Substitutions in a minibinder against an Aerococcaceae iron chaperone

A tryptophan next to the C-terminus of the target, an iron chaperone from Aerococcaceae, marked the binding site. The site also took in a second tryptophan, several strand residues and loops bearing lysines. The binder was a 65-residue protein of three helices. All structures and binding outcomes here were computed, and none was measured.

Target sequence: MQAYIQELQNPIQAQQLQQIYDLIQTEFPKLEYAVKWNQPMFLDHGTYIIGFSVSKHYVNVAPEIATMEHFAAEIQARQYATTKNYLKLGATDTVDLDLIRRMIAFNIEEKKDYQKFWR

Starting binder: SSEEEAKVMKERLRELIRLAKNGIDIEEVKKKRDMMAKEYARLRREAEDADELMDLWFELMKAVD

A model of the two together, with the target as the first chain:
């Protein structure tokens, strides 16, 4: 993950991802890092917990649709842009690390007995 | 242009998703997805609006796994 961040050309996007990666390393050290389908992601016992990508204007956070729906009111209150699968962090957005923490924790608990990669 | 290339990529992704959802040629769909990954990543970073492209890519990942 650190190598992925270091290759990013946009320093704001690199800083946003660095904040999220530091959170994961500190509070979720048991998550497994993988790069699949050209996207960095974190897994728990072989199941998808959260993944990331970058587009021209955004850092994109993919916690699965069910988690997007569970936290929909908070995402809306923070005025983050979204797609079906992605929470989008623009150049002027503050990264809500508490929200990201709760998404990760929610997925770990919801998927603790999962055997499939996707929910 | 990157916008025209993204439009073509979206059409390819929709077809692969359709095949996967119907259980048709799954191993070939996975192979084509893997071959498209670098082009997808470039178009995602270059497009002014990557929303639909990103959602289609994610749907393809879920449909074949």
């Amino acid at each position: 993950m650190q190598a992925y961040i270091q290759e990013l050309q946009n320093p704001i996007q690199a800083q946003q991802l660095q904040q999220i990666y530091d959170l994961i390393q500190t509070e979720f050290p048991k998550l497994e890092y993988a790069v699949k389908w050209n996207q960095p992601m974190f897994l728990d016992h072989g199941t998808y917990i959260i993944g990331f990508s970058v587009s021209k204007h955004y850092v994109n956070v993919a916690p699965e649709i069910a988690t997007m729906e569970h936290f929909a009111a908070e995402i809306q209150a923070r005025q983050y842009a979204t797609t079906k699968n992605y929470l989008k962090l623009g150049a002027t957005d503050t990264v809500d690390l508490d929200l990201i923490r709760r998404m990760i924790a929610f997925n770990i608990e919801e998927k603790k007995d999962y055997q499939k990669f996707w929910r | 242009s990157s916008e025209e290339e993204a439009k073509v990529m979206k059409e390819r992704l929709r077809e692969l998703i359709r095949l996967a959802k119907n259980g048709i040629d799954i191993e070939e769909v996975k192979k084509k997805r893997d071959m498209m990954a670098k082009e997808y990543a470039r178009l995602r970073r270059e497009a002014e609006d990557a929303d639909e492209l990103m959602d289609l890519w994610f749907e393809l990942m879920k449909a074949v796994d």

The binder's second and third helices and the loop between them faced the target. Each candidate added substitutions to the incumbent, the best design so far, and these were carried forward only if it outranked that design.

1. The first candidate combined E46D, F58Y and E59K. In the third helix, F58 had rested against target Y48, A62, N85, Y86 and W118, and E59 had paired with target K84; E46, in the second, grazed target K56. The changes left the binder about as sticky in the prediction, so the starting design stayed. Y58 kept target N85, Y86 and W118, while K59 lost the salt bridge, which therefore seemed dispensable.

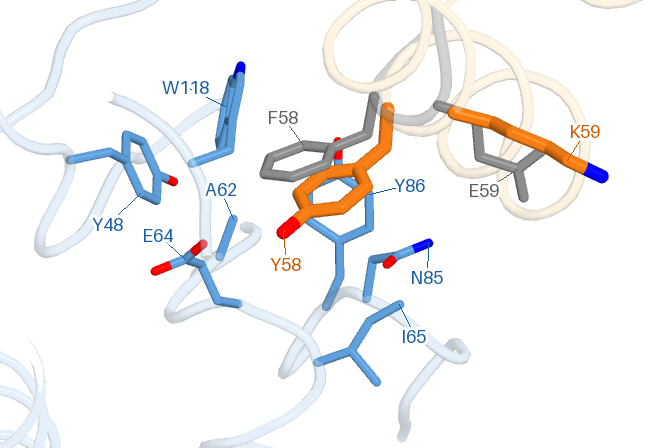
F58Y and E59K, with old side chains gray, new ones orange, and target residues including Y86 and W118 blue. Throughout, dashed lines are the polar contacts of just the one model drawn; a bond that most other predictions lack is treated as absent in the text.

2. R44H came with K62R. In the second helix, R44 had lain along target S53 and S55 and hydrogen-bonded to the V54 backbone; K62 had touched target W118. Predicted binding was preserved, and the incumbent stood. H44 retained the arginine's contacts, perhaps explaining the tolerance. R62 added a salt bridge to target E64, but binder M61 lost its packing against target W118.

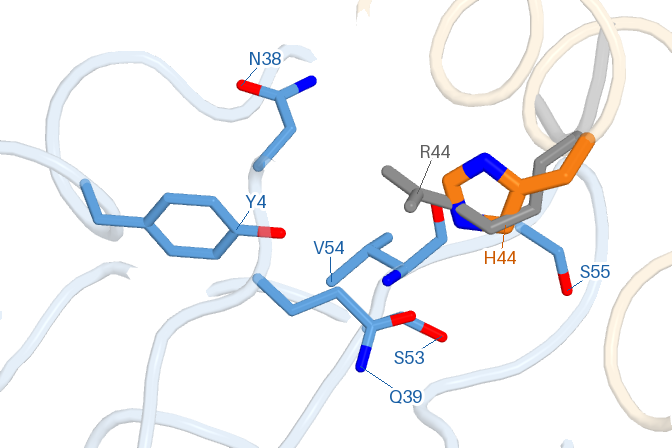
R44H beside target S53, V54 and S55.

3. E46G and A50G replaced helical residues that only brushed target K56 and S55, respectively. The variant showed reduced predicted binding and was dropped. Binder W57 left target W37, and binder E59 lost its salt bridge. Glycine favors flexible backbones, so it may have loosened the helices flanking the loop.

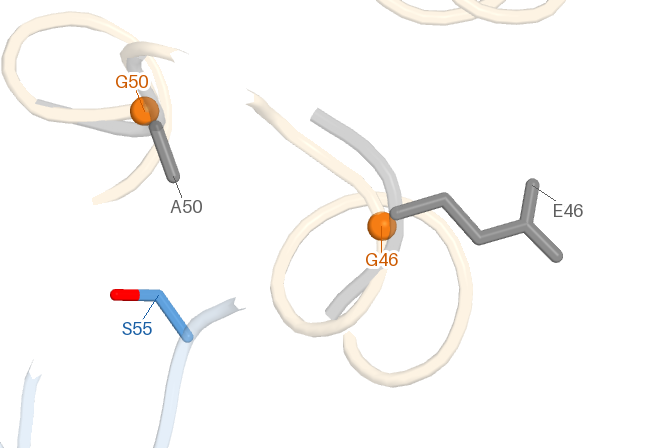
E46G and A50G with target S55.

4. R44A, R45Q and D55L came together. R44 had lined the target strand, R45 had bonded backbone to backbone with target K56, and D55, in the third helix, had hydrogen-bonded to target T83, K84 and N85. The computed effect was strongly unfavorable. A44 scarcely reached the strand, and L55 met the target loop without hydrogen bonds. Either loss could have contributed.

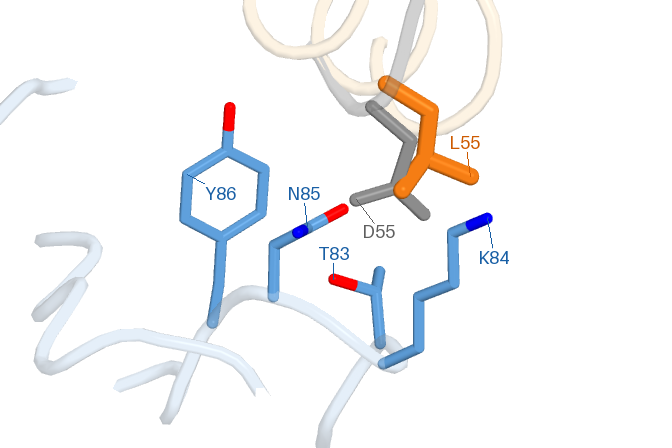
D55L beside target T83, K84 and N85.

5. R44Y, R45I and F58H altered the same strand-facing pair and the phenylalanine beside target Y86 and W118. The modelled consequence for complex formation was a loss. Y44 lacked the hydrogen bond to target V54, I45 made only glancing contact, and H58 missed target Y48 and A62. Bulk alone at position 44 was perhaps insufficient, though the effects could not be separated.

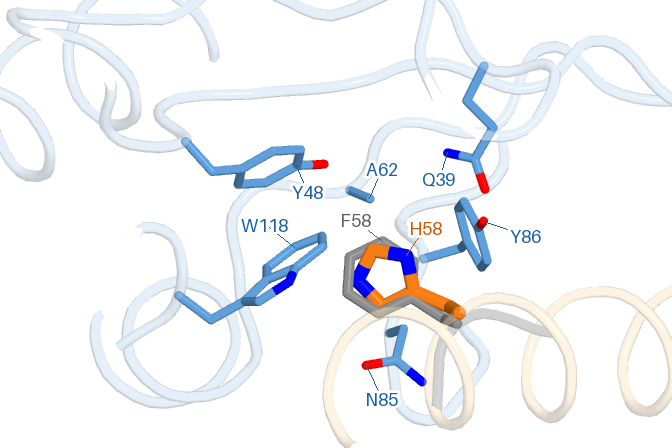
F58H among target Y48, Y86 and W118.

6. R44G, R45Y and F58L revisited those positions, which faced target S53 through K56 and the aromatic patch around target W118. They rendered the binder less sticky in the model. G44 offered the strand almost nothing, and binder M61 lost its hold on target W118, although L58 still touched it. Removing the side chain at position 44 was one plausible cause.

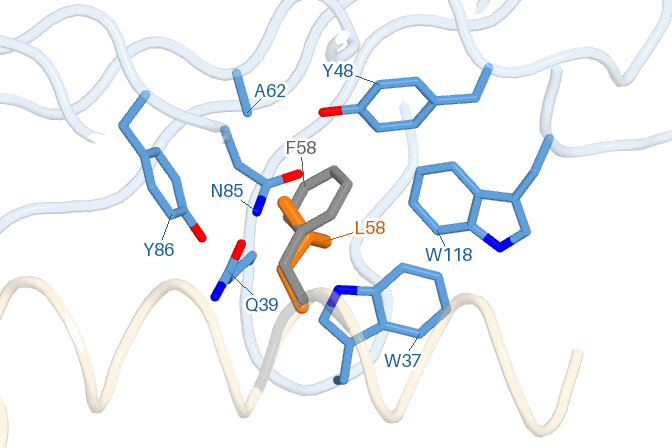
F58L among target N85, Y86 and W118.

7. F58M and K62Q changed residues a helical turn apart, both of which had leaned on target W118. Predicted binding was enhanced, and this candidate became the incumbent. M58 nestled against target N85, Y86 and W118, and Q62 stayed on that tryptophan. Flexible methionine may have fitted more easily, or removing a positive charge may have suited a lysine-rich site. The contacts, which thinned overall, did not explain the gain.

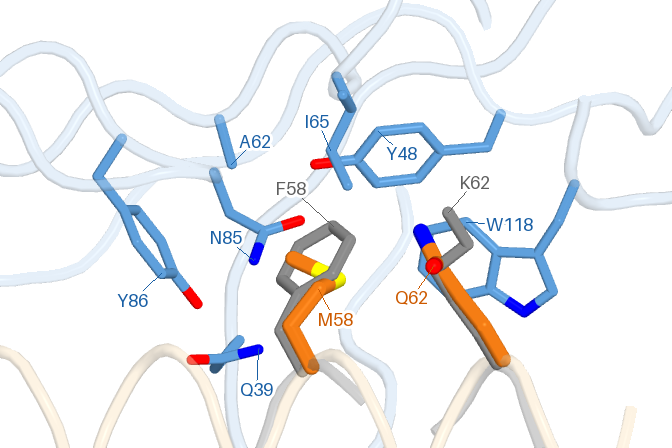
F58M and K62Q near target N85, Y86 and W118.

8. E46L, A47V and D55E were made on the new incumbent. E46 and A47 had skimmed target K56, while D55 had bonded to target T83 through N85. The variant showed essentially unchanged predicted binding and was not kept. E55 still hydrogen-bonded to target T83 and N85, suggesting that a longer side chain could serve if it supplied similar polar atoms.

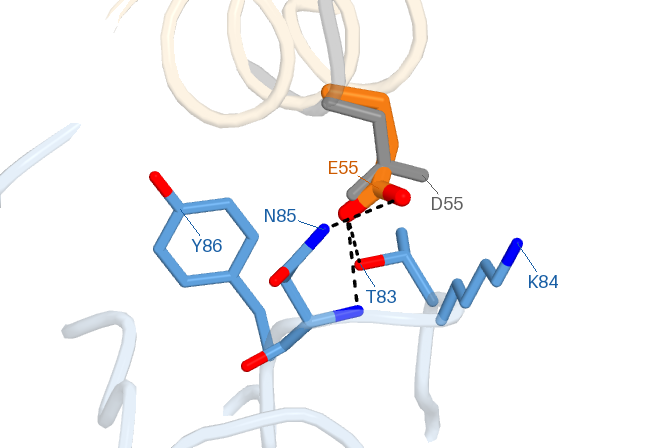
D55E beside target T83, K84 and N85.

9. V8I accompanied M54E. V8, in the first helix, had no lasting target contact, whereas M54 had sat against target N60 and Y86. The pair was computed to be unfavorable. This was despite E54 gaining a hydrogen bond to target N60 and a salt bridge to target K88. Stripping water from a carboxylate is costly, and the new bonds may not have repaid that cost.

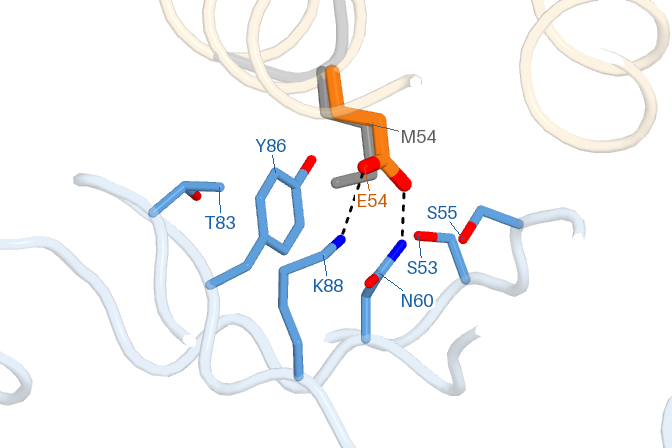
M54E among target N60, Y86 and K88.

10. D34I and R45L both lay in the second helix. D34 had grazed target W37, and R45 had touched target V54 and the K56 backbone. They made no clear difference to modelled complex formation, and the incumbent remained. L45 settled against target V54 and S55, while binder R44 found hydrogen bonds to target N38 and S53. Position 45 apparently did not require arginine.

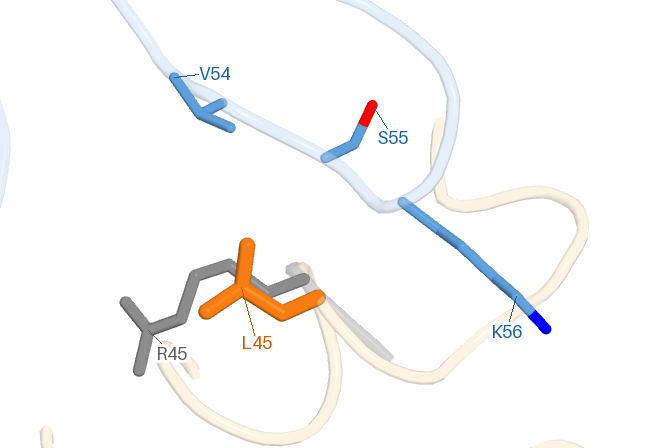
R45L beside target V54, S55 and K56.

11. R33Q, R45Y and E48L followed. R33 had lain against target W37 and R45 against target V54, while E48, in the binder loop, had formed a salt bridge with target K56 and a hydrogen bond with target H57. The binder was predicted to become less sticky. Q33 and Y45 kept their partners, but L48 had no stable contact, making the lost glutamate the likeliest cause.

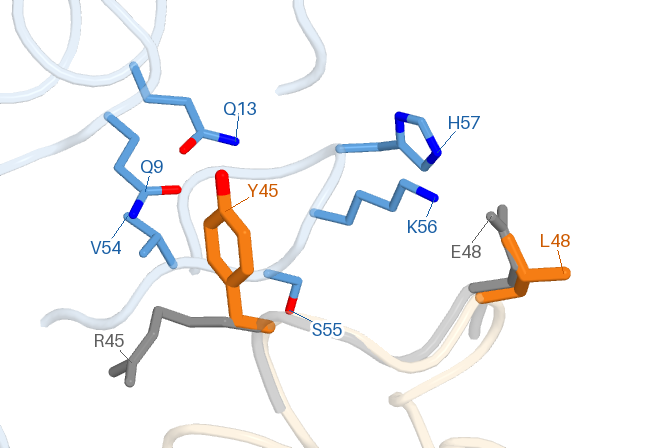
R45Y and E48L near target V54, K56 and H57.

12. E46N and D65W replaced peripheral residues: E46 had brushed target K56, and the terminal D65 had brushed target W37 and W118. Computed binding held steady, so neither was retained. W65 spread over target W37, F117 and W118. The added aromatic contact brought no evident benefit, possibly because pinning down a mobile chain end carries its own cost.

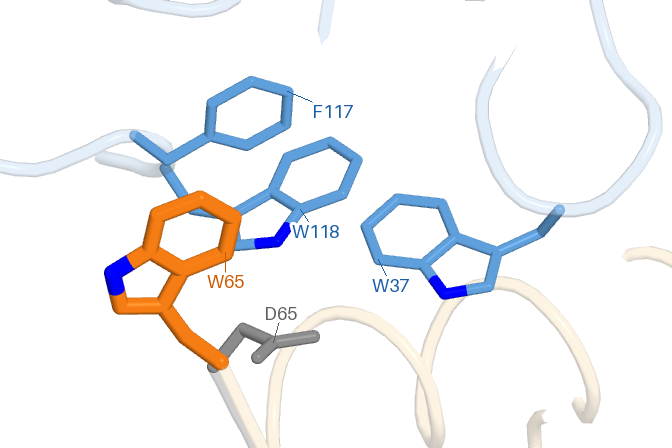
D65W beside target W37, F117 and W118.

13. D55E returned with Q62H and D65A. D55 had bonded to the target loop around N85, Q62 had rested on target W118, and D65 had just reached both target tryptophans. The variant showed much the same predicted binding and was set aside. E55 again bonded to target T83 and N85, and H62 stayed against target W118, so the useful interactions seemed intact.

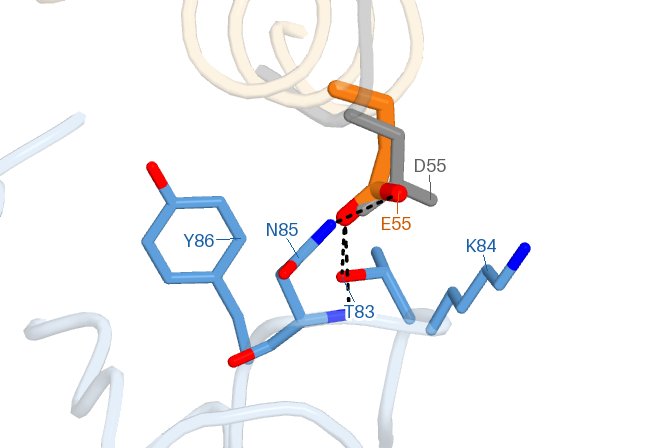
D55E with target T83, N85 and Y86.

14. M61I and Q62F sat late in the third helix, where M61 had spanned target W37 and W118 and Q62 had touched the latter. The prediction was unfavorable. Both new residues kept those partners, so their contacts offered little explanation, though binder A37 slipped off target W37. Branched isoleucine may have fitted less well than methionine, or phenylalanine may have crowded its neighbors.

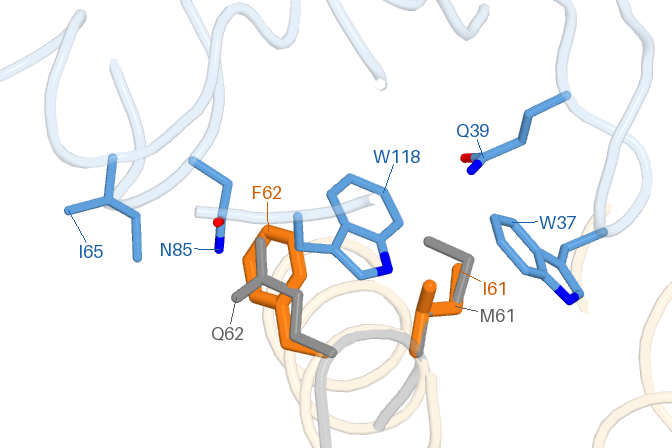
M61I and Q62F near target W37 and W118.

15. E46K, E48Q and D55S each removed an acid. E46 had skimmed target K56, E48 had engaged target K56 and H57, and D55 had bonded to target T83 through N85. The consequence for modelled complex formation was a large loss. Q48 kept the histidine bond but not the salt bridge, and binder S55 hardly reached target N85. Lost polar bonds and poorer charge complementarity probably acted together.

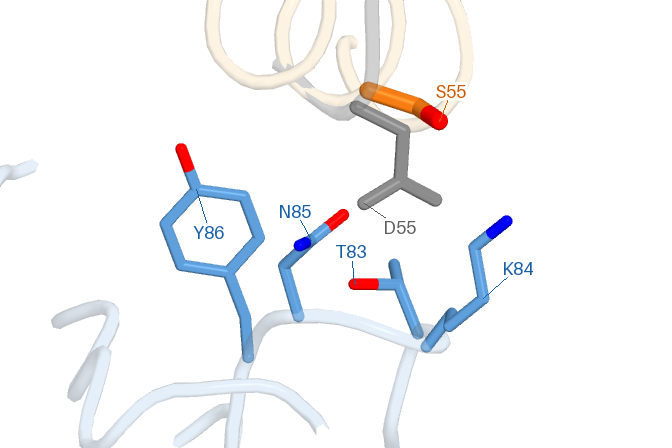
D55S beside target T83, K84 and N85.

16. R33K, D51G and Q62P were combined. R33 and Q62 had touched target W37 and W118, respectively, while D51 had met target T83 and formed a salt bridge with target K88. They rendered the binder far less sticky in the prediction. The tryptophan contacts of K33 and P62 survived, but G51 lost the salt bridge. Glycine and proline could also have destabilized the third helix.

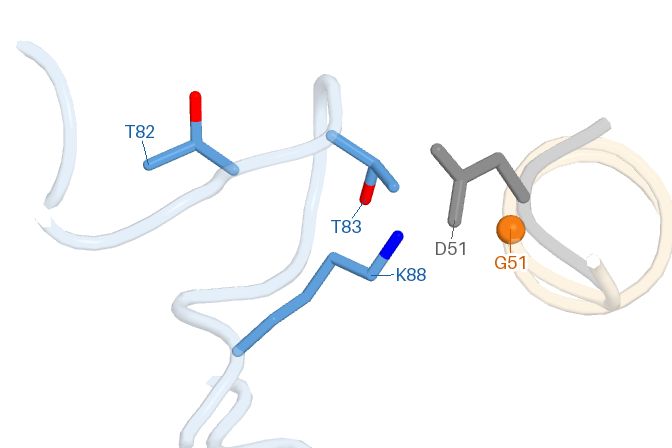
D51G near target T82, T83 and K88.

17. E46A and A50R changed residues lying just within reach of target K56 and S55. Predicted binding was diminished. R50 found no steady partner, and binder E48 lost its bonds to target K56 and H57. Since other substitutions at position 46 had been tolerated, the bulky, positive R50 seemed the likelier source of the disturbance.

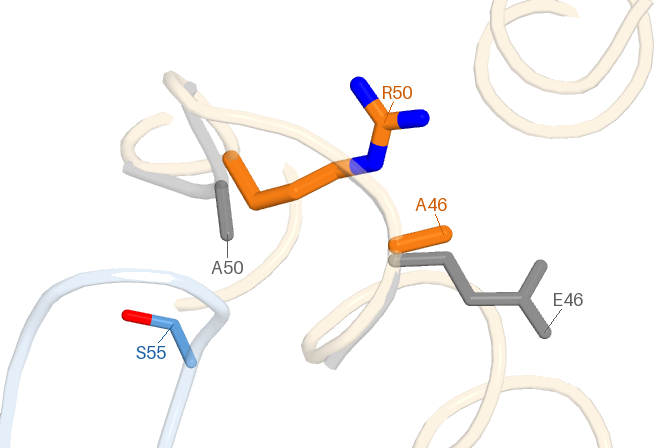
E46A and A50R with target S55.

18. R44S, A47N and M58Y came next. R44 had lined target S53 through S55, A47 had grazed target K56, and M58 had met target N85, Y86 and W118. The variant showed weaker computed binding. Y58 added target A62, but S44 traded the strand contacts for a backbone bond to target K56. Tyrosine had been tolerated in the first candidate, which pointed tentatively to R44S.

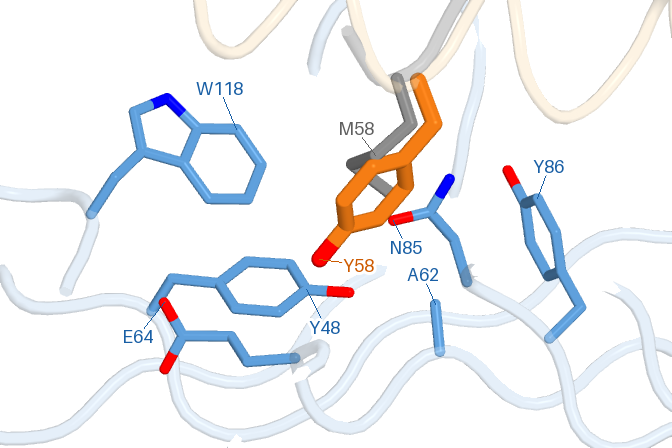
M58Y among target A62, Y86 and W118.

19. A41S, D55N and D65N were spread along the interface. A41 had brushed target N38, D55 had bonded to target T83 through N85, and D65 had only skirted the target tryptophans. The predicted effect was favorable, and the candidate became the incumbent. S41 hydrogen-bonded to target N38, and N55 kept bonds to target T83 and N85. N65 lay against target K116 and W118 and bonded to the F117 and W118 backbone. The new polar contacts plausibly helped, but no substitution was tested alone.

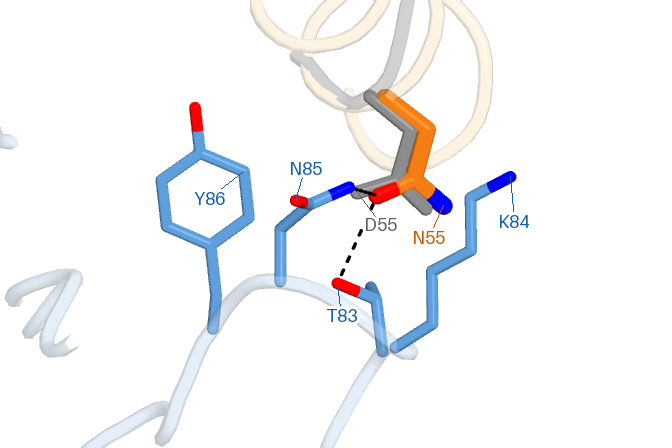
D55N beside target T83, K84 and N85.

The best design was candidate 19, which carried F58M and K62Q from candidate 7 together with A41S, D55N and D65N. Its predicted binding was far better than that of the starting binder, and its interface was modelled with confidence.

Final binder: SSEEEAKVMKERLRELIRLAKNGIDIEEVKKKRDMMAKEYSRLRREAEDADELMNLWMELMQAVN

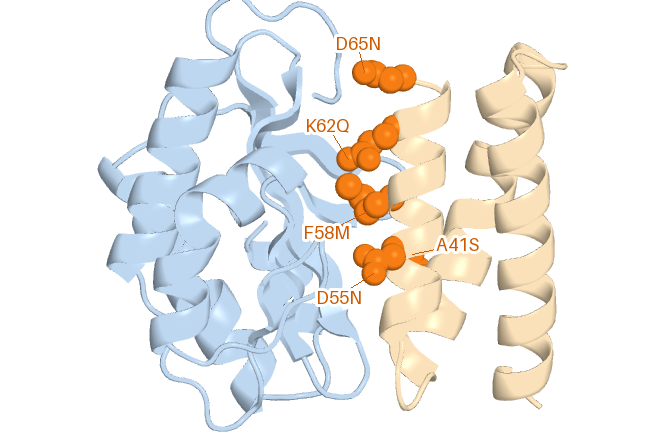
The final complex, with the target pale blue, the binder pale orange, and side chains that differ from the start as orange spheres.

The predictions favored a binder that covered the target's aromatic residues with adaptable side chains. Binder M54, M58 and M61 together lay over target Y86, W118 and W37, supported by binder R33, A37, W57 and Q62. Larger aromatics at binder positions 58, 62 and 65 appeared in no improved candidate.

Around that core, the predictions favored well-matched polar groups: acids at binder positions 48 and 51 for target K56 and K88, and asparagine, aspartate or glutamate at 55 for target T83 and N85. Position 44 suited arginine or histidine, which both lined the target strand and bonded to its V54 backbone. Serine at 41 and asparagine at 65 added hydrogen bonds at the edges, while positions 45, 46 and 59 tolerated some variety.

The changes to avoid, judging from candidates in which several came together, were glycine or proline in the contacting helices, replacement of binder A50, an acid at 54, and side chains unable to keep the polar bonds at 44, 48, 51 and 55.